# Shaping a minibinder against a Calditrichota YopX domain protein

The starting design is a helical minibinder of 91 residues, and its target is a YopX protein domain-containing protein from Calditrichota.

Target sequence: MKHTFLYQEGVWKANGIFSDENRQDIEVNGQMDIRHVKNSWIAESFLEMQLKEPVQIMNRYQIDVPETEQPFLSWTALNMALGPTKGHFVVVGDTIFSLFQTSDGQRGSESFRKIDDQHYHNKGFLIENDKVVSCWEIGWKKNNAE

Starting design: DVFEVIRRVMKAFRYRWREFLRVFDENGVSEEDAEEAFLIFWGYYRRFAAAANRWYARGGSGDEEVIEELREIREEMVEEAARIMRRFSRR

The two are predicted to dock like this:
Amino acid sequence: MKHTFLYQEGVWKANGIFSDENRQDIEVNGQMDIRHVKNSWIAESFLEMQLKEPVQIMNRYQIDVPETEQPFLSWTALNMALGPTKGHFVVVGDTIFSLFQTSDGQRGSESFRKIDDQHYHNKGFLIENDKVVSCWEIGWKKNNAE
Amino acid sequence: DVFEVIRRVMKAFRYRWREFLRVFDENGVSEEDAEEAFLIFWGYYRRFAAAANRWYARGGSGDEEVIEELREIREEMVEEAARIMRRFSRR
């Protein structure tokens, strides 16, 4: 399966739902800007929580990508809500899986499932002490997609 | 009001976030050093979030107290962010 999300430079728009441990579903929208540099992919993003006063949470991934193919991609990120995070992307068929941890000891996972070259469906969650503390379902759509 | 103060503090965090990324990129700051600096900045964000959540949990009572707390967090964060950026911007 050829992937486009992360694997191609470009801008993706996000729309979806974020839920916290209090079971409040919050609409989110946002953007991720992906660029490729020598041996790294940089993904800069924000998600805007649609609260009474909208709140943006910024994130920046640095994904280590050697010039040759890799069975998985290691990454680090600076996330305004979660702090420093680190993890791996693993491709399985039509899905990019991520396993990661935060500096506060939370662990999480997410998937980016390819719908087509311009659309991915993202689901994820965080766990701390055997409890789900948040989860999300986000649709990513590539700008300039036809 | 408290919502206005929250909005202004969030704006300060967004501005400093962008400044950190720019300084890190322009000065070739290692991932380890960037993470260390970010942890300090992120500590202020956690304090801000906690203060806002406590105000919200109280049904929005205690406006003057929380406004003062939020302003103090912002002032401390801005000062510390400036010190961090000066450290990494040396030439």
């Amino acid at each position: 399966m050829k992937h486009t999300f992360l694997y191609q430079e470009g801008v993706w728009k996000a729309n979806g739902i974020f839920s916290d441990e209090n079971r409040q579903d919050i609409e989110v929208n946002g953007q991720m800007d992906i660029r490729h540099v020598k041996n790294s992919w940089i993904a800069e993003s924000f998600l805007e929580m649609q609260l009474k006063e909208p709140v943006q949470i910024m994130n920046r991934y640095q994904i280590d990508v050697p010039e040759t193919e890799q069975p998985f991609l290691s990454w680090t990120a600076l996330n305004m809500a979660l702090g420093p995070t680190k993890g791996h992307f693993v491709v399985v068929g039509d899905t990019i899986f991520s396993l990661f941890q935060t500096s506060d000891g939370q662990r999480g996972s997410e998937s980016f499932r390819k719908i087509d070259d311009q659309h991915y469906h993202n689901k994820g969650f965080l766990i701390e002490n055997d409890k789900v503390v948040s989860c999300w379902e986000i649709g990513w759509k590539k700008n300039n997609a036809e | 009001d408290v919502f206005e103060v929250i909005r202004r503090v969030m704006k300060a965090f967004r501005y400093r976030w962008r400044e950190f990324l720019r300084v890190f990129d322009e000065n070739g700051v290692s991932e380890e050093d960037a993470e260390e600096a970010f942890l300090i900045f992120w500590g202020y964000y956690r304090r801000f979030a906690a203060a806002a959540n406590r105000w919200y949990a109280r049904g929005g009572s205690g406006d003057e107290e929380v406004i003062e707390e939020l302003r103090e967090i912002r002032e401390e964060m801005v000062e510390e962010a400036a010190r961090i950026m000066r450290r990494f911007s040396r030439r």

Every structure and binding effect described here is computed, and none is measured.

The binder rests two helices against the target. Helix 1 follows a strand, with M10, R14, W17 and L21 covering the target from V55 to R60. Helix 2 sets F38, L39, W42 and Y45 against the stretch from target L78 to P84, which is mostly loop. Salt bridges join binder D25 to target R60 and binder R46 to target D104. Each candidate is made from the working design, the best so far, and compared with it.

## Candidate 1

Per the model, L to P at position 39 with Y to P at position 45 probably lowers affinity. These helix 2 residues originally pack against target P84 and M80, respectively, and the mutant has no reliable placement. Proline lacks the backbone NH that a helix needs, so distortion is plausible, though either mutation could be responsible.

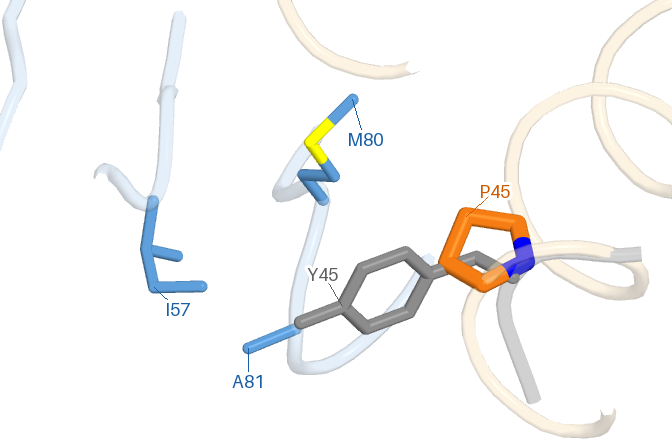
Y to P at position 45, laid onto the earlier pose near target I57, M80 and A81, with the old side chain gray, the new one orange and target residues blue. The close-ups each come from a single predicted structure, whose polar contacts are dashed; some don't hold up in repeat predictions, and the text doesn't count them.

## Candidate 2

The F to L substitution at position 38 is predicted to reduce affinity. On helix 2, the phenylalanine spans target L78, N79, G83 and P84, whereas the leucine version fails to dock convincingly. Leucine is also hydrophobic, so I suspect this patch needs the broad, flat ring.

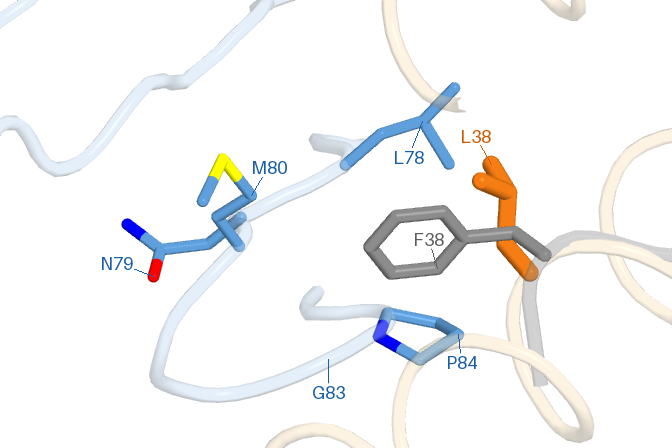
F to L at position 38, beside target L78, N79, M80, G83 and P84.

## Candidate 3

With M to L at position 10, the computed binding is likely looser. The methionine on helix 1 leans on target V55, and the mutant's pose is uncertain. That one contact does not explain why so mild a swap costs anything.

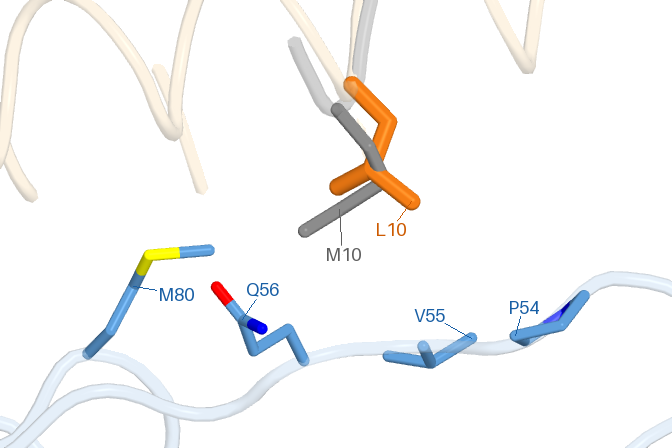
M to L at position 10, near target P54, V55, Q56 and M80.

## Candidate 4

Honestly, D to W at position 25 looks like a step backward in the prediction. The helix 1 aspartate sits near the like-charged target E44 but pairs with target R60. No dependable pose emerges with tryptophan, suggesting that the salt bridge outweighs the repulsion, or that the ring is too bulky.

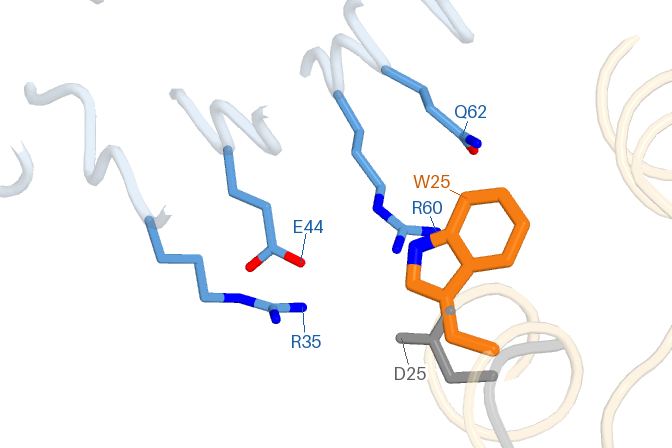
D to W at position 25, laid onto the earlier pose near target R35, E44, R60 and Q62.

## Candidate 5

The model says R to Y at position 7 with F to S at position 38 probably weakens binding. R7 on helix 1 only grazes target E53, while F38 covers the target's L78 to P84 patch. The mutant cannot be placed with confidence. Given candidate 2, I suspect the missing ring, but the mutations are not separated here.

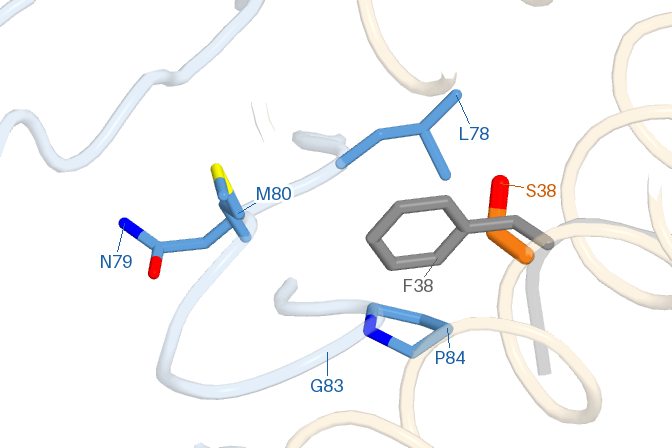
F to S at position 38, beside target L78, N79, M80, G83 and P84.

## Candidate 6

Substituting R to I at position 46 reduces the expected affinity. The arginine reaches from helix 2 to a loop residue, target D104. Isoleucine has neither the reach nor the charge for that salt bridge, which may be why this complex has no clear pose.

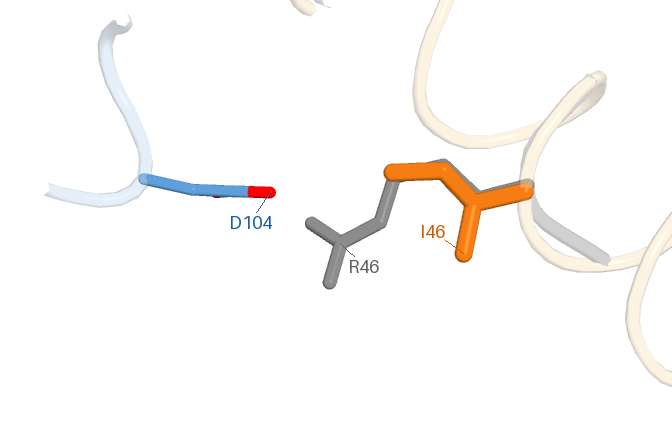
R to I at position 46, laid onto the earlier pose near target D104.

## Candidate 7

Combining R to H at position 7, F to A at position 13 and E to Q at position 31 likely loosens the modelled binding. Beforehand, R7 brushes target E53, F13 on helix 1 packs against target M80, and E31 on helix 2 hydrogen-bonds to target Q62. The new arrangement is unresolved, and I cannot divide the loss among the mutations.

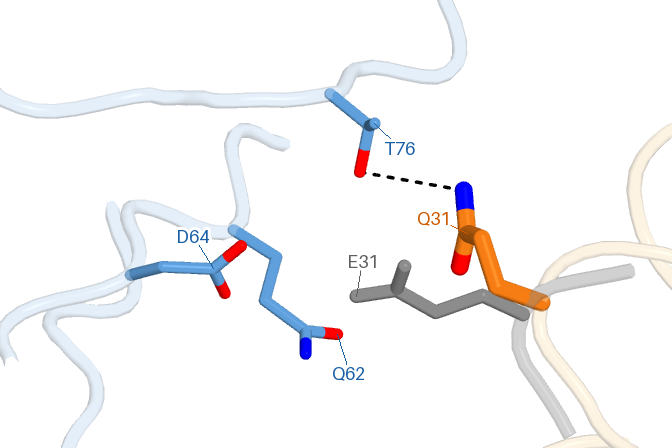
E to Q at position 31, near target Q62, D64 and T76.

## Candidate 8

Frankly, M to Y at position 10, L to Y at position 21 and F to L at position 38 look like a setback in the calculation. The original residues meet target V55, R60 and the L78 patch, respectively, and the mutant finds no convincing fit. Leucine at 38 already fares worse alone, so we learn little about the tyrosines.

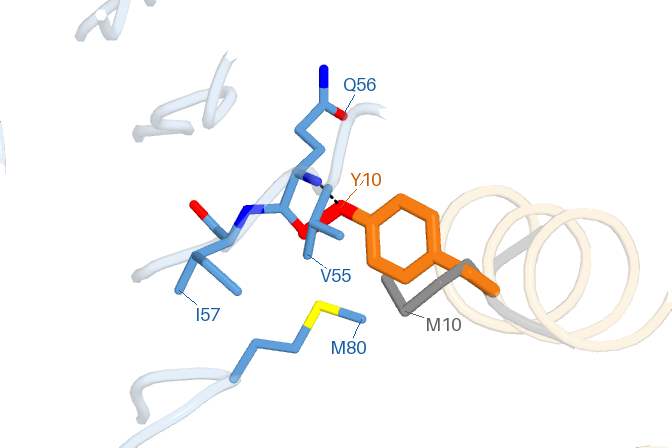
M to Y at position 10, near target V55, Q56, I57 and M80.

## Candidate 9

According to the model, R to F at position 7, R to K at position 14 and E to I at position 31 probably lower affinity. R14 on helix 1 lies across target Q56 and M58, and the new pose is too uncertain to read. Lysine lacks arginine's flat end, isoleucine cannot hydrogen-bond to target Q62, and phenylalanine offers target E53 no charge. Any of these could matter.

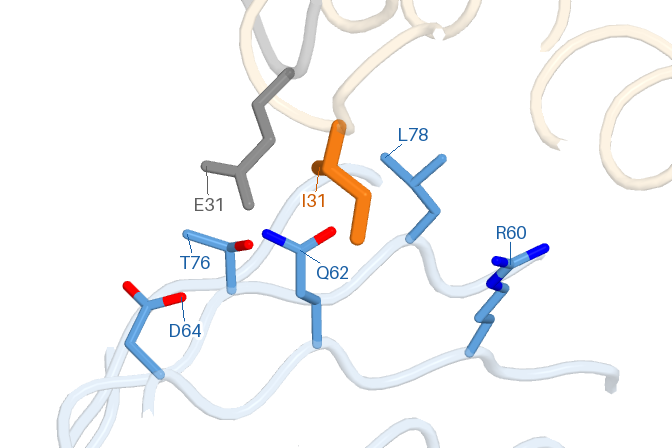
E to I at position 31, near target R60, Q62, D64, T76 and L78.

## Candidate 10

The E to Q substitution at position 31, on its own, enhances predicted affinity. The glutamate bonds to target Q62 but lies close to the negative target D64. Glutamine drops that charge and hydrogen-bonds to target T76 instead, so relief of repulsion is a reasonable reading. Binder W17 also trades packing on target L78 for a bond to its backbone, while binder W42 loses its bond to the target M80 backbone.

Q31 enters the working design. In hindsight, the trouble in candidate 7 probably involves positions 7 or 13.

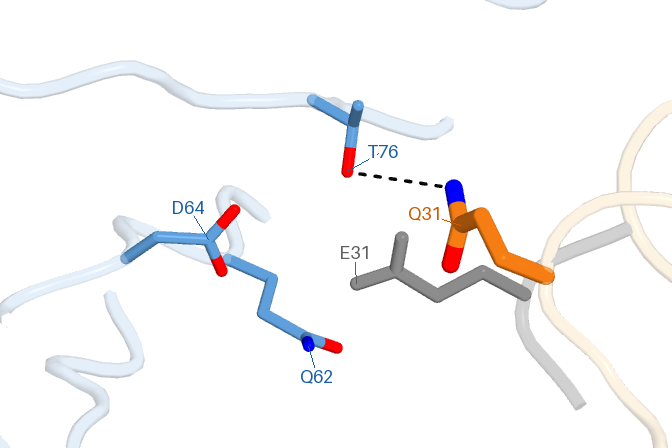
E to Q at position 31, with target Q62, D64 and T76.

## Candidate 11

With W to F at position 42, Y to L at position 45 and R to V at position 46, computed binding is likely far looser. In the working design, W42 bonds to the target A81 backbone, Y45 packs against that same residue, and R46 pairs with target D104. The mutant has no trustworthy pose. All three replacements are nonpolar, so helix 2 plausibly loses its polar hold on these loops.

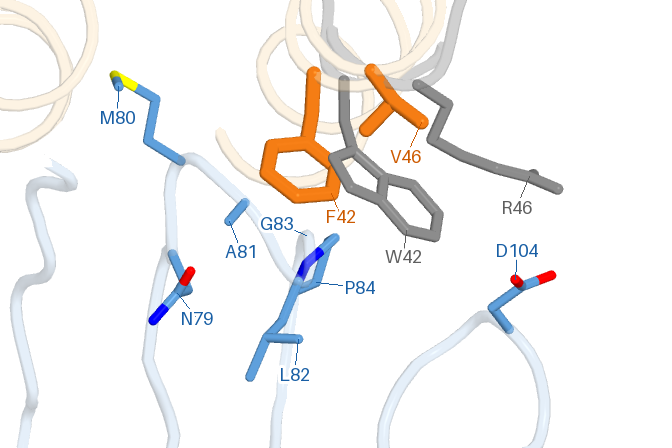
W to F at position 42 and R to V at position 46, laid onto the earlier pose beside target N79 to P84 and D104.

## Candidate 12

Honestly, L to A at position 39 with W to S at position 42 looks like a large improvement in the model. A39 still touches target P84. W42 presses on target L82, G83 and D104, whereas serine merely skims the target from N79 to G83. On helix 1, I6, M10 and F13 gain contact with target E53, Q56 and M80, respectively, while R14 loses its packing.

My inference is that less bulk over the loop lets both helices seat better, though neither mutation is tested alone. Both carry forward.

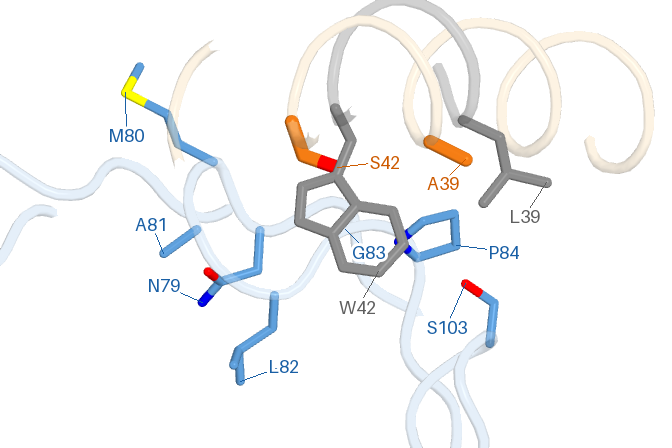
W to S at position 42 and L to A at position 39, beside target N79 to P84 and S103.

## Candidate 13

Per the model, E to A at position 35 with S to Y at position 42 probably lowers affinity. Position 35 on helix 2 keeps its contact with target P84. The tyrosine packs against target A81, L82 and G83 and bonds to target D104, yet the helix 1 changes of candidate 12 reverse. This fits the idea that bulk at 42 alters the seating, although A35 may contribute. The serine stays.

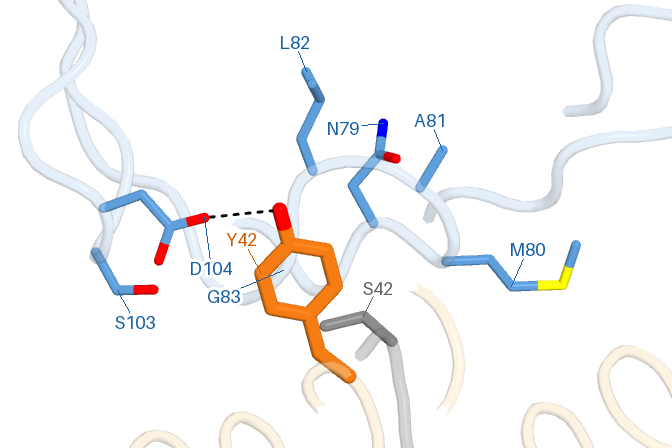
S to Y at position 42, near target N79 to G83, S103 and D104.

## Candidate 14

The Y to H substitution at position 45 sharply reduces predicted affinity. Tyrosine here packs against target I57, M80 and A81 and bonds to the target Q56 backbone. Histidine keeps only M80 and A81. The shorter, more polar ring apparently cannot bridge from loop to strand, so Y45 remains.

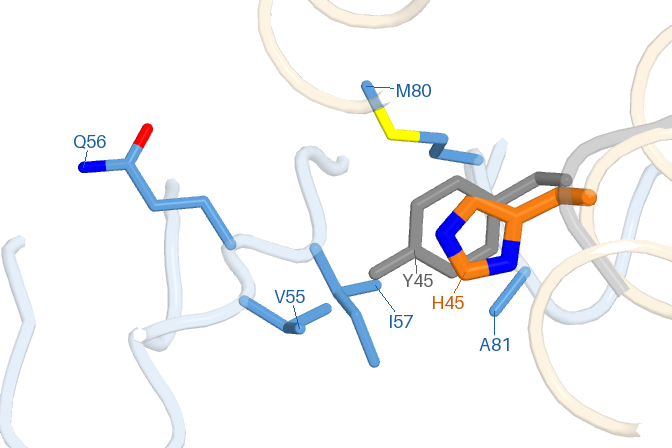
Y to H at position 45, near target V55, Q56, I57, M80 and A81.

## Candidate 15

Together, M to S at position 10, W to Y at position 17 and A to Q at position 34 likely tighten the modelled binding. S10 keeps target V55 but lets go of Q56. Q34 on helix 2 just reaches target R60 and L78, where alanine has no steady contact. Y17 retains tryptophan's packing on target M58, N59 and M80, and hydrogen-bonds to the backbone of target N59, R60 and L78.

A hydroxyl tying into two strands is an attractive explanation, but it is not isolated. Binder R14 also regains its packing, and Y45 loses its bond to target Q56, which suggests that bond is dispensable. All three mutations join the working design.

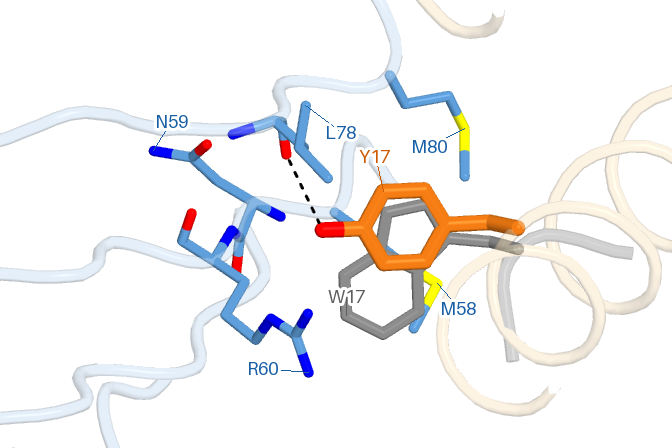
W to Y at position 17, among target M58, N59, R60, L78 and M80.

## Candidate 16

Honestly, F to L at position 3 looks like a wash in the prediction. Near the start of helix 1, phenylalanine touches target K52 and E53, and leucine keeps only E53. The K52 contact seems to add little, and the working design retains F3.

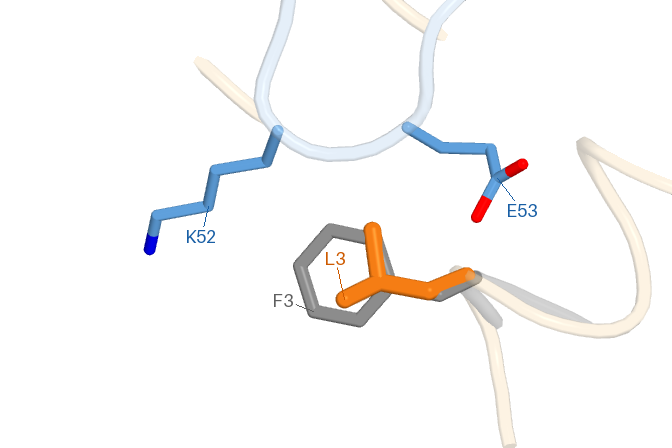
F to L at position 3, beside target K52 and E53.

## What this target wants

Candidate 15 is the best design overall, carrying S10, Y17, Q31, Q34, A39 and S42. It has a confidently modelled interface and is predicted to bind far better than the start.

Final design: DVFEVIRRVSKAFRYRYREFLRVFDENGVSQEDQEEAFAIFSGYYRRFAAAANRWYARGGSGDEEVIEELREIREEMVEEAARIMRRFSRR

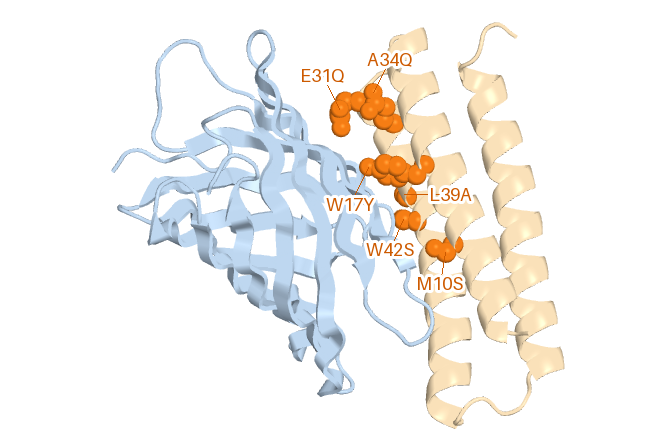
The final complex, with the target pale blue, the binder pale orange and side chains that differ from the start as orange spheres.

The predictions favor an aromatic center: binder F38 over target L78 and N79, Y45 linking target I57 to M80 and A81, and Y17 against the strand backbone. Around it, they favor keeping binder D25 opposite target R60 and R46 opposite target D104, with a neutral, polar Q31 reaching target T76. Small residues at 39 and 42 appear to suit the target's M80 to P84 loop. The support for those two, as for Y17, S10 and Q34, comes only from combined mutations, while position 3 tolerates leucine.

The predictions argue against prolines in helix 2, smaller side chains at 38 or 45, leucine at 10, an acid near target D64, hydrophobic replacements for either of those two salt bridges, and probably a large ring at 42.